# Editing a nanobody against a WSC domain-containing protein

The target was a WSC domain-containing protein from *Owenia fusiformis*.

Target sequence: MIPTPICLAIVFYLGCFKDRAHVAGARDMDGLGLPHGFQHQEMTIEICTNYCRTRGFKYAGVQWAYSCYCADKFGKYGNAAESACKMACKGNPNQDCGGDERNGIFLVR

Starting nanobody, numbered sequentially rather than by an antibody scheme: QVQLQESGGGLVQAGGSLRLSCAVSGIISSDYDMYWYRQAPGKQRELVAIINSYGSTGYADSAKGRFTISRDNTKNTVYLQMDNLKPEDTAVYYCNADYGRSEYWGQGTQVTVSS

A model of the two together, with the target as the first chain:
Amino acid sequence: MIPTPICLAIVFYLGCFKDRAHVAGARDMDGLGLPHGFQHQEMTIEICTNYCRTRGFKYAGVQWAYSCYCADKFGKYGNAAESACKMACKGNPNQDCGGDERNGIFLVR
Amino acid sequence: QVQLQESGGGLVQAGGSLRLSCAVSGIISSDYDMYWYRQAPGKQRELVAIINSYGSTGYADSAKGRFTISRDNTKNTVYLQMDNLKPEDTAVYYCNADYGRSEYWGQGTQVTVSS
Repeated sequence: MIPTPICLAIVFYLGCFKDRAHVAGARDMDGLGLPHGFQHQEMTIEICTNYCRTRGFKYAGVQWAYSCYCADKFGKYGNAAESACKMACKGNPNQDCGGDERNGIFLVR
Repeated sequence: QVQLQESGGGLVQAGGSLRLSCAVSGIISSDYDMYWYRQAPGKQRELVAIINSYGSTGYADSAKGRFTISRDNTKNTVYLQMDNLKPEDTAVYYCNADYGRSEYWGQGTQVTVSS
């Protein structure tokens, strides 16, 4: 039959998406209920994607080099240019961790 | 009962185009995400494209610039337009809907790209 998503249990980059960080309740990805997301001073894509996956979310979004958002929906404000999501991750300078009000979004199911 | 039905596959020469359709029944709203996956013989199934309920899209590197996912909510149908096809695109293509806490899969449609 159809293989499970576990056979494809690698993260898949979906693109750069707009967020609204400065209006209460307006976050694109707010599944955690944390206004500033999960923050880690050594953030990597793996830290964020594993954090969201183990909590049962479909999507992970990295933002501002060290912030991570989880949700089952994304993209309410549309795509953004990839150049807006090139802020280096605090924990790995060879990875991109979004930008100012810009989520780099991954499928993590 | 949610059902997904793919159509539009077939044999095409390299450089050609095909449009796949995924008709969705049994979902009352357009509040679902749709994915296209493909599986070539002897390979693992891979994600090709996503369109979410807002109409935002994402693509695998192998599909970027050649494939376009779209949806028509009035027909409850999601499309995959495939241009500049290559023999490496030969696979069974599956649509997959994520609605509520469940995943639904179509039966697949064969795409064969000859050189």

All structures and binding outcomes here were computed, so experiments might tell a different story.

## Step 1: Y35F/G58A/E103D

The binder's Y35, in CDR1, hydrogen-bonded to target Y59 and R109 and lay against L107 and R109. Binder G58 in CDR2 grazed target L14, and E103 in CDR3 formed a salt bridge with target R109. The Y35F/G58A/E103D variant was predicted to bind more tightly than the starting design and became the baseline.

F35 kept only the contact with target L107, A58 rested on L14, and D103 scarcely reached R109. Binder S56 gained a hydrogen bond to target N79, while binder I50 left target Y59. The added methyl at 58 may have improved hydrophobic packing, but no edit could be credited individually.

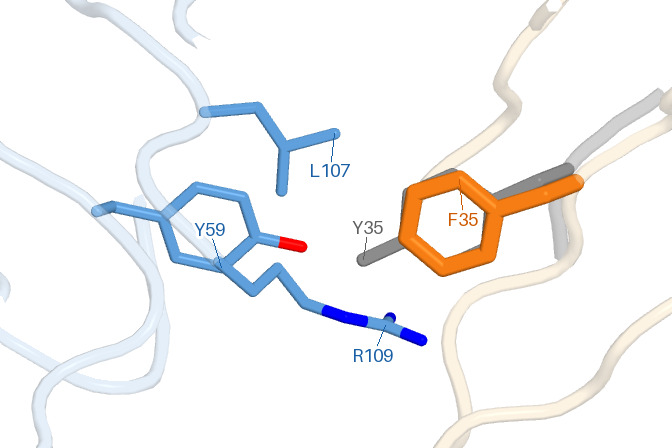
Y35F is shown with target Y59, L107 and R109, with the old side chain gray, the new one orange and target residues blue. Each close-up shows one of several predicted models, with close polar atoms joined by dashes; some don't hold up in repeat predictions, and the text doesn't count them.

## Step 2: D33N/N52D/Y54S

Binder D33 in CDR1 hydrogen-bonded to target Y59. In CDR2, N52 touched target F74 and hydrogen-bonded to its backbone, while Y54 covered target F74, G75 and K76. The predicted change in binding was a large decrease, and the baseline stood.

The variant could not be placed reliably on the target. Disturbing hydrogen-bonding groups while removing a ring plausibly cost too much at once.

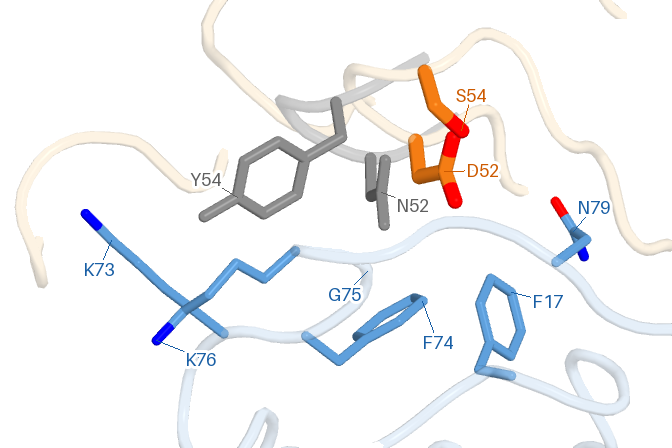
N52D and Y54S are shown with target F17, K73, F74, G75, K76 and N79.

## Step 3: S53W

S53, in CDR2, only brushed target K73. With tryptophan there, recognition was expected to deteriorate sharply, so serine stayed.

W53 lay against K73 and binder I50 regained target Y59, but binder D31 lost its salt bridge to K73. The bulky indole may have disrupted a charge pair worth more than the added packing.

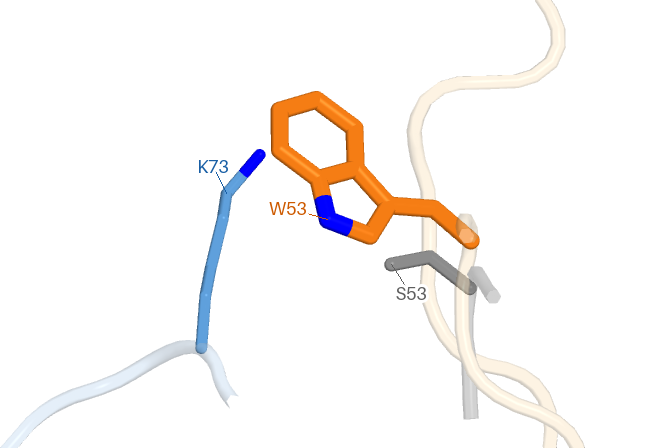
S53W is shown beside target K73.

## Step 4: F35L

The binder's F35 rested on target L107. The F35L variant was predicted to bind less tightly than the baseline and was dropped.

L35 made only glancing contact with target K58 and L107. Binder I50 picked up target Y59, and binder S56 lost its bond to target N79. Leucine preserved hydrophobicity but probably lacked the ring's reach and flat face.

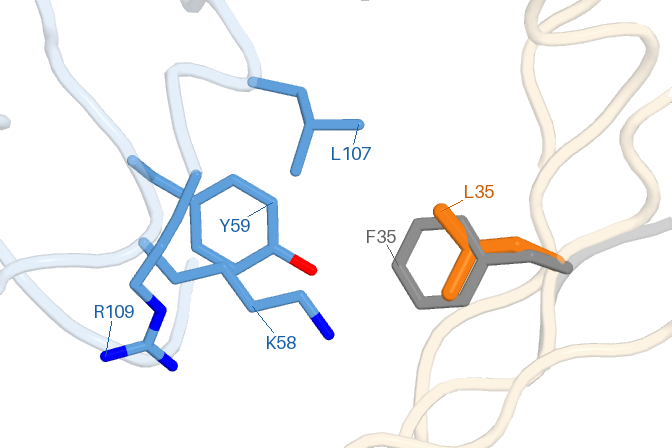
F35L is shown with target K58, Y59, L107 and R109.

## Step 5: D33G/S53I/Y54G

Binder D33 bonded to target Y59, S53 skimmed target K73, and Y54 lay along target F74 to K76. Computed binding fell steeply, and none of the edits was kept.

No dependable binding arrangement emerged. The glycines removed contacting side chains and may have loosened the loops, although their effects could not be separated from that of the isoleucine.

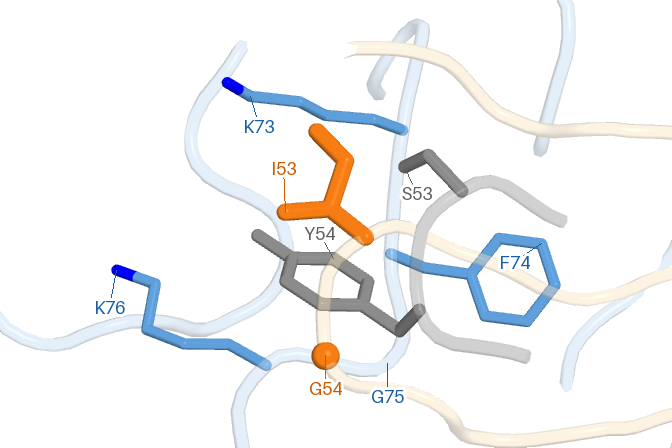
Y54G and S53I are shown with target K73, F74, G75 and K76.

## Step 6: S56N

S56, in CDR2, touched target F17 and hydrogen-bonded to target N79. With asparagine in its place, recognition was expected to improve, and S56N joined the baseline.

N56 stayed against F17 but lacked the bond to N79. The contacts therefore did not explain the gain.

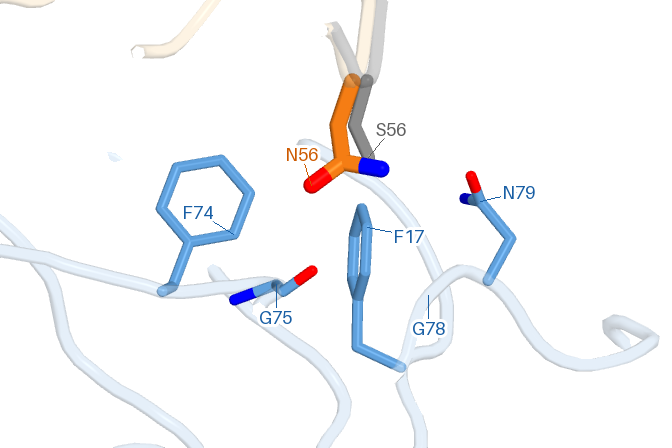
S56N is shown with target F17, F74, G75, G78 and N79.

## Step 7: F35H/I50L/T57H

In this baseline, binder F35 contacted target L107 and R109. In CDR2, I50 sat against target L14, which T57 only grazed. The F35H/I50L/T57H variant was predicted to bind far less tightly and was set aside.

H35 met target K58 instead, L50 touched target L14, Y59 and F74, and H57 found no consistent partner. Framework residue L47 of the binder gained target L107, while binder N52 stopped packing against F74. Polar histidine may have suited the L107 surface poorly, or the differently branched leucine may have disturbed N52.

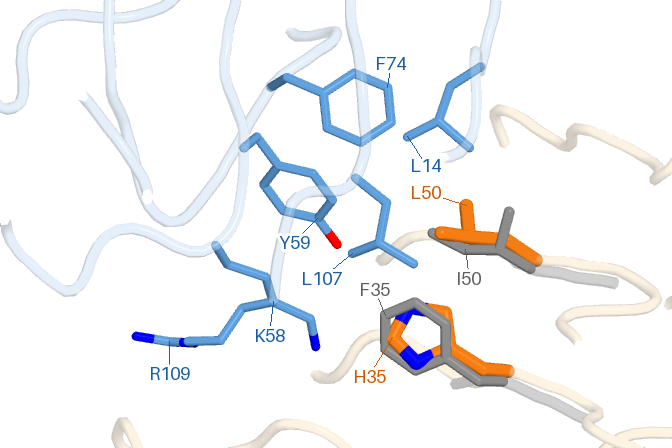
F35H and I50L are shown with target L14, K58, Y59, F74, L107 and R109.

## Step 8: N52E

Binder N52 lay against target F74 and hydrogen-bonded to its backbone. For N52E, the modelled effect on binding was a large decrease, so asparagine remained.

E52 still touched F74 but lost the hydrogen bond, and a new bond from binder N56 to the backbone of target G75 did not compensate. Glutamate is longer, charged and lacks an amide donor, any of which could have spoiled the fit.

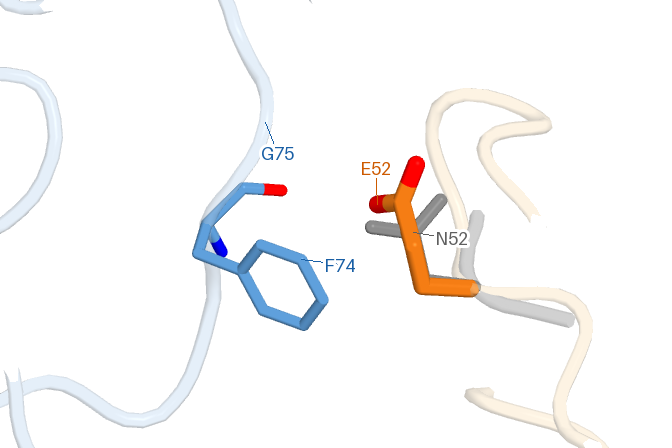
N52E is shown with target F74 and G75.

## Step 9: Y54D

The ring of binder Y54 spread across target F74, G75 and K76. With aspartate substituted, recognition was expected to deteriorate severely, and the edit was discarded.

The nanobody's placement became uncertain. A glycine such as target G75 leaves backbone accessible to a flat ring, and a short carboxylate probably could not cover that surface. Losing Y54 might thus also have accounted for steps 2 and 5.

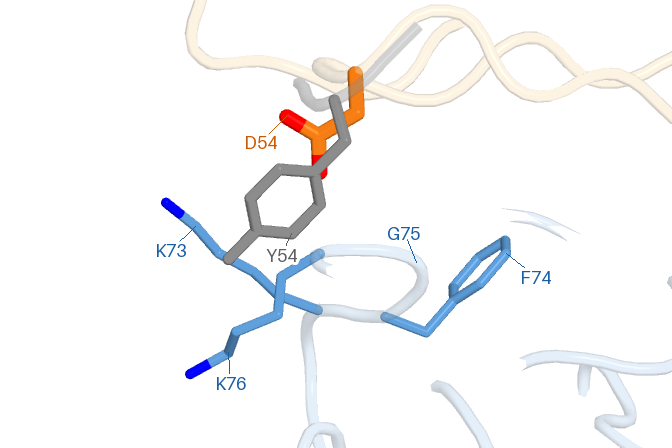
Y54D is shown with target K73, F74, G75 and K76.

## Step 10: D33S/A58D/Y59D

Binder D33 bonded to target Y59, and A58 rested on target L14. The binder's own Y59, in CDR2, lightly touched target F12. The D33S/A58D/Y59D variant was predicted to bind much more weakly, leaving the baseline unchanged.

There was no trustworthy complex to inspect. Carboxylates beside target L14 and F12 would probably have shed water without finding polar partners, though shortening D33 could also have contributed.

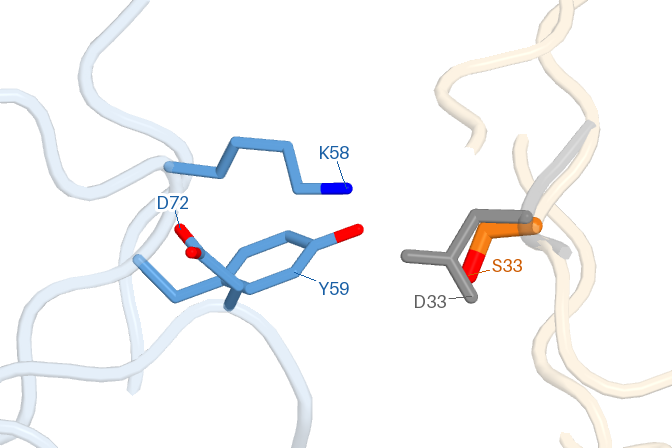
D33S is shown with target K58, Y59 and D72, with the variant superimposed on the earlier design's pose.

## Step 11: N52Y

Binder N52 held target F74 through packing and a backbone hydrogen bond. The computed result of N52Y was a large drop in binding, and it was not retained.

No clear docking position was found. The ring may have been too large for the site, which, together with N52E, suggested a need for a compact amide.

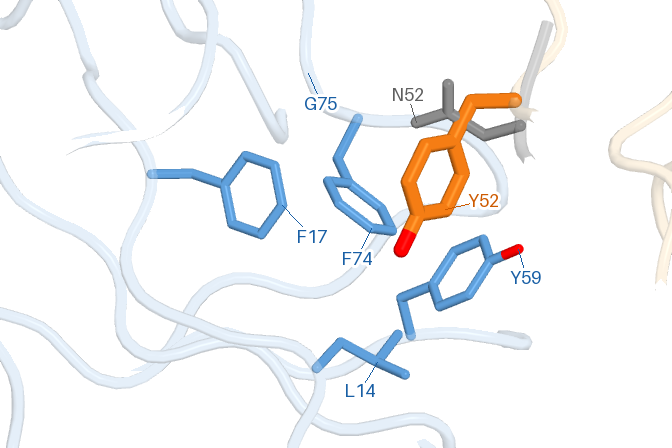
N52Y is shown with target L14, F17, Y59, F74 and G75.

## Step 12: D31E

D31, in CDR1, formed a salt bridge with target K73. With glutamate there, recognition was expected to continue largely unaltered, and the baseline kept D31.

E31 made the same bridge. The flexible lysine presumably accommodated the extra methylene.

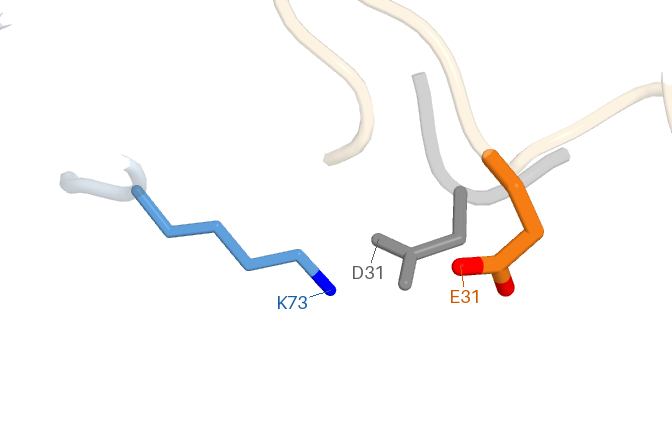
D31E is shown beside target K73.

## Step 13: F35Y

Binder F35 lay against target L107 and R109, and this edit restored the original tyrosine. The variant was predicted to bind about as well as the baseline, which kept F35.

Y35 retained L107 and hydrogen-bonded to target Y59, but no longer packed against R109. These changes may have offset each other. The tie also cautioned against attributing the gain in step 1 to Y35F.

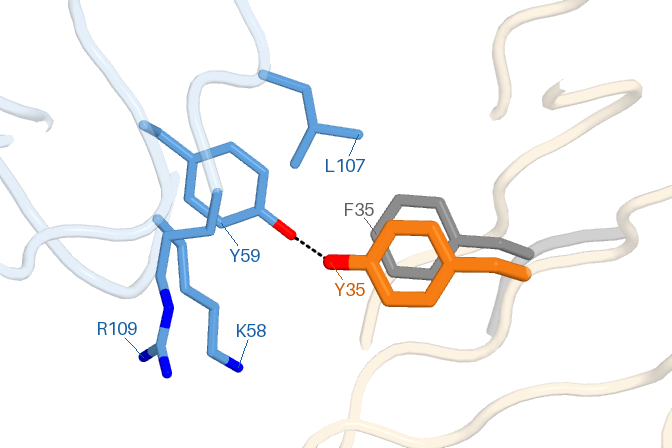
F35Y is shown with target K58, Y59, L107 and R109.

## Step 14: D98Q

D98, in CDR3, lay against target K58 and formed salt bridges with both K58 and R109. Predicted binding showed essentially no change with D98Q, so D98 stayed.

Q98 preserved the packing but neither bridge. The charge apparently offered little net benefit, perhaps because its attraction barely repaid the cost of displacing water.

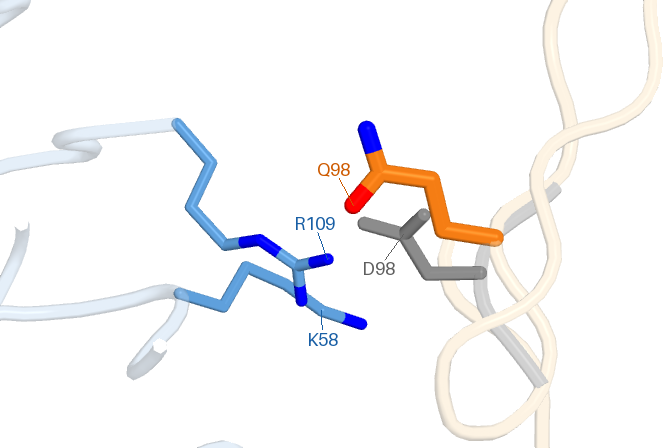
D98Q is shown with target K58 and R109.

## Step 15: R101K

R101, in CDR3, paired its positive charge with target D72. With lysine substituted, recognition was expected to remain much the same, and arginine was retained.

K101 preserved the salt bridge, suggesting that either basic side chain could serve in this baseline.

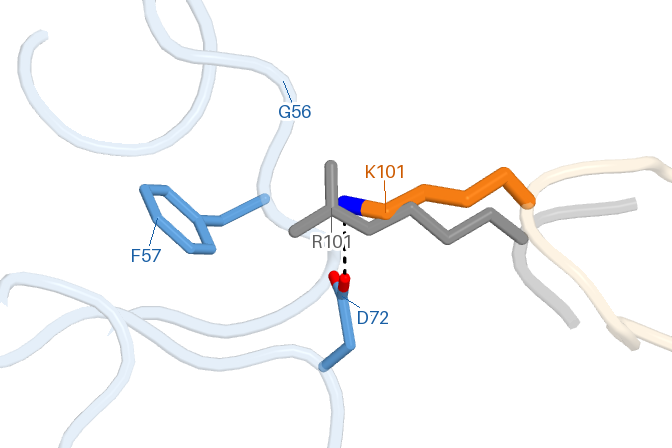
R101K is shown with target G56, F57 and D72.

## Step 16: Y54R

Binder Y54 covered target F74, G75 and K76. The Y54R variant was predicted to bind less tightly and was not adopted.

R54 ran along G75 and K76 and replaced packing against F74 with a hydrogen bond to its backbone. Arginine's long chain and flat guanidinium probably mimicked part of the ring, which would explain a milder loss than with aspartate.

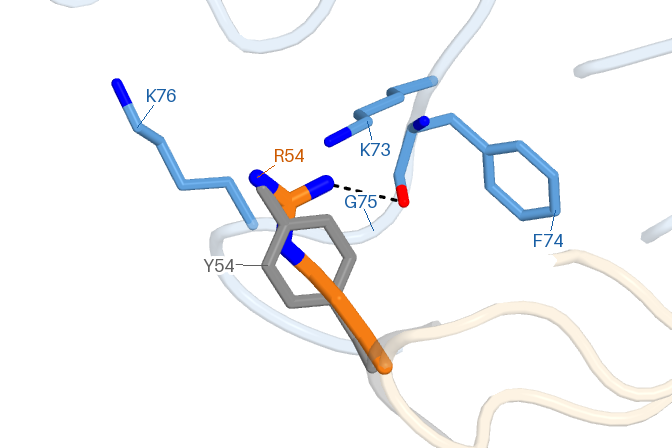
Y54R is shown with target K73, F74, G75 and K76.

## Step 17: D98Y

Binder D98 touched target K58 and bridged to the charges of K58 and R109. For D98Y, the computed change in binding was a large increase, and the variant became the baseline.

Y98 nestled against target K58, D72 and R109 and hydrogen-bonded to D72 and R109. Packing also appeared between binder F35 and target K58, binder I50 and target F74, and binder R101 and target D72. Since glutamine had removed the charge without benefit, the gain likely came from what tyrosine added: a ring against the long lysine and arginine chains, and a hydroxyl able to both donate and accept hydrogen bonds.

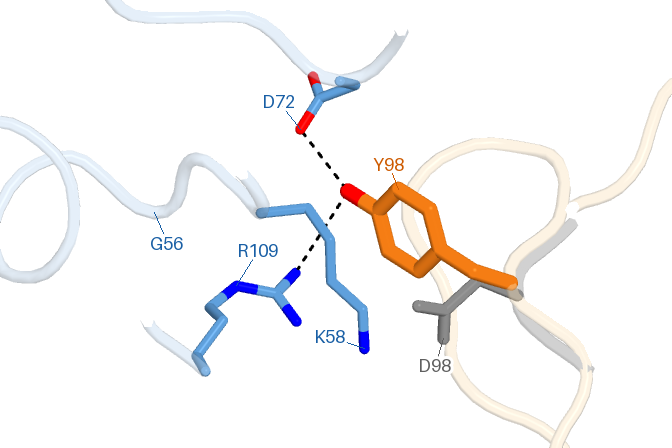
D98Y is shown with target G56, K58, D72 and R109.

## Step 18: S53D/R101H/D103N

Binder S53 grazed target K73. Binder R101 packed and formed a salt bridge with target D72 and bonded to the backbone of target G56, while binder D103 now bridged to target K58 and R109. With S53D/R101H/D103N, recognition was expected to deteriorate greatly, so the baseline held.

D53 gained a salt bridge to K73. H101 kept packing and a hydrogen bond with D72 but lost G56, and N103 made only a hydrogen bond to K58. Losing the CDR3 charge pairs may have outweighed the new one, but no edit was tested alone.

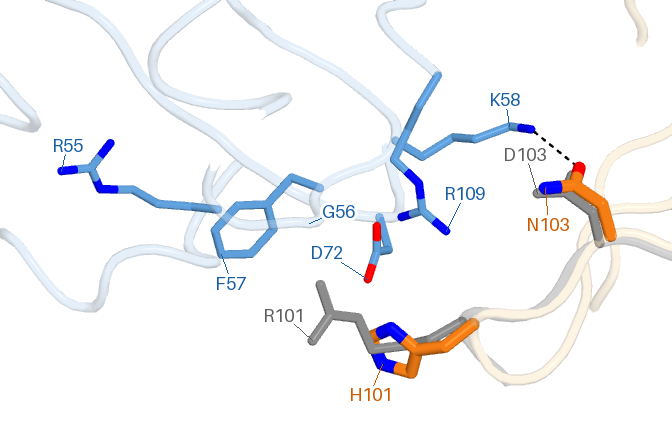
R101H and D103N are shown with target R55, G56, F57, K58, D72 and R109.

## Step 19: F35Y

With Y98 present, binder F35 lay against target K58 and L107. The F35Y variant was predicted to bind less tightly than this baseline, and phenylalanine stayed.

Y35 kept that packing and bonded to target Y59, but binder Y98 lost its hydrogen bond to target R109. The hydroxyl tolerated in step 13 may now have interfered with Y98, so the value of the edit appeared to depend on its neighbors.

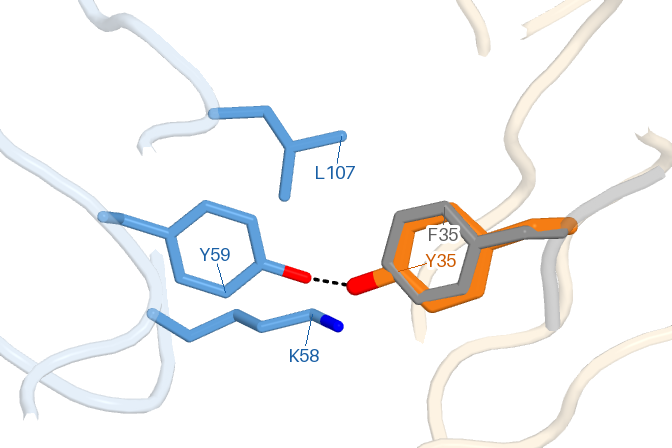
F35Y is shown with target K58, Y59 and L107.

## The design carrying Y35F/S56N/G58A/D98Y/E103D

The best design came from step 17. It was predicted to bind far better than the starting nanobody, with a confidently modelled interface.

Final sequence: QVQLQESGGGLVQAGGSLRLSCAVSGIISSDYDMFWYRQAPGKQRELVAIINSYGNTAYADSAKGRFTISRDNTKNTVYLQMDNLKPEDTAVYYCNAYYGRSDYWGQGTQVTVSS

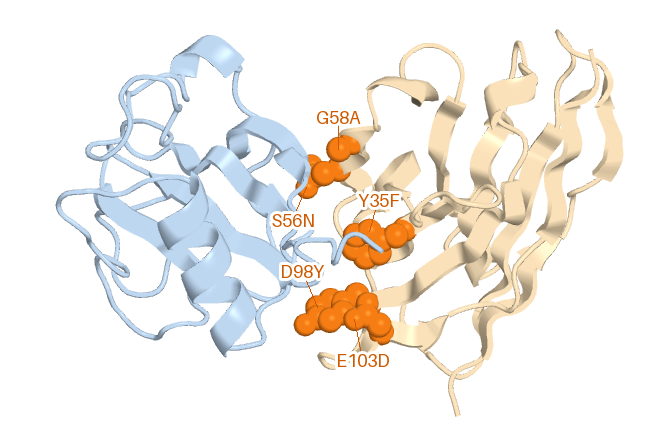
The whole final complex is shown with the target pale blue, the binder pale orange and side chains that differ from the start as orange spheres.

## What the predictions favored

The predictions favored aromatic side chains at binder positions 35, 54 and 98. Tyrosine at 98 suited the charged patch of target K58, D72 and R109, and tyrosine at 54 covered target K73 to K76. Phenylalanine at 35 met target K58 and L107, outperforming tyrosine once Y98 was present. Asparagine was preferred at 52, bonded to the backbone of target F74, and at 56, beside target F17.

Around these, the modelled interface used an acid at binder 31 for target K73 and a base at 101 for target D72, each tolerating a like-charged swap when tested. Binder D103 paired with target K58 and R109, and binder D33 bonded to target Y59. Nonpolar binder I50 and A58 covered target L14, as L47 and A60 covered target F12, although the separate contributions of these six positions were not established.

The predictions argued against removing the ring at binder 35 or 54, putting glutamate or tyrosine at 52, and crowding target K73 with tryptophan at 53. Less certainly, because the evidence came from combined edits, they disfavored placing acids beside target F12 and L14 or neutralizing binder positions 101 and 103 together.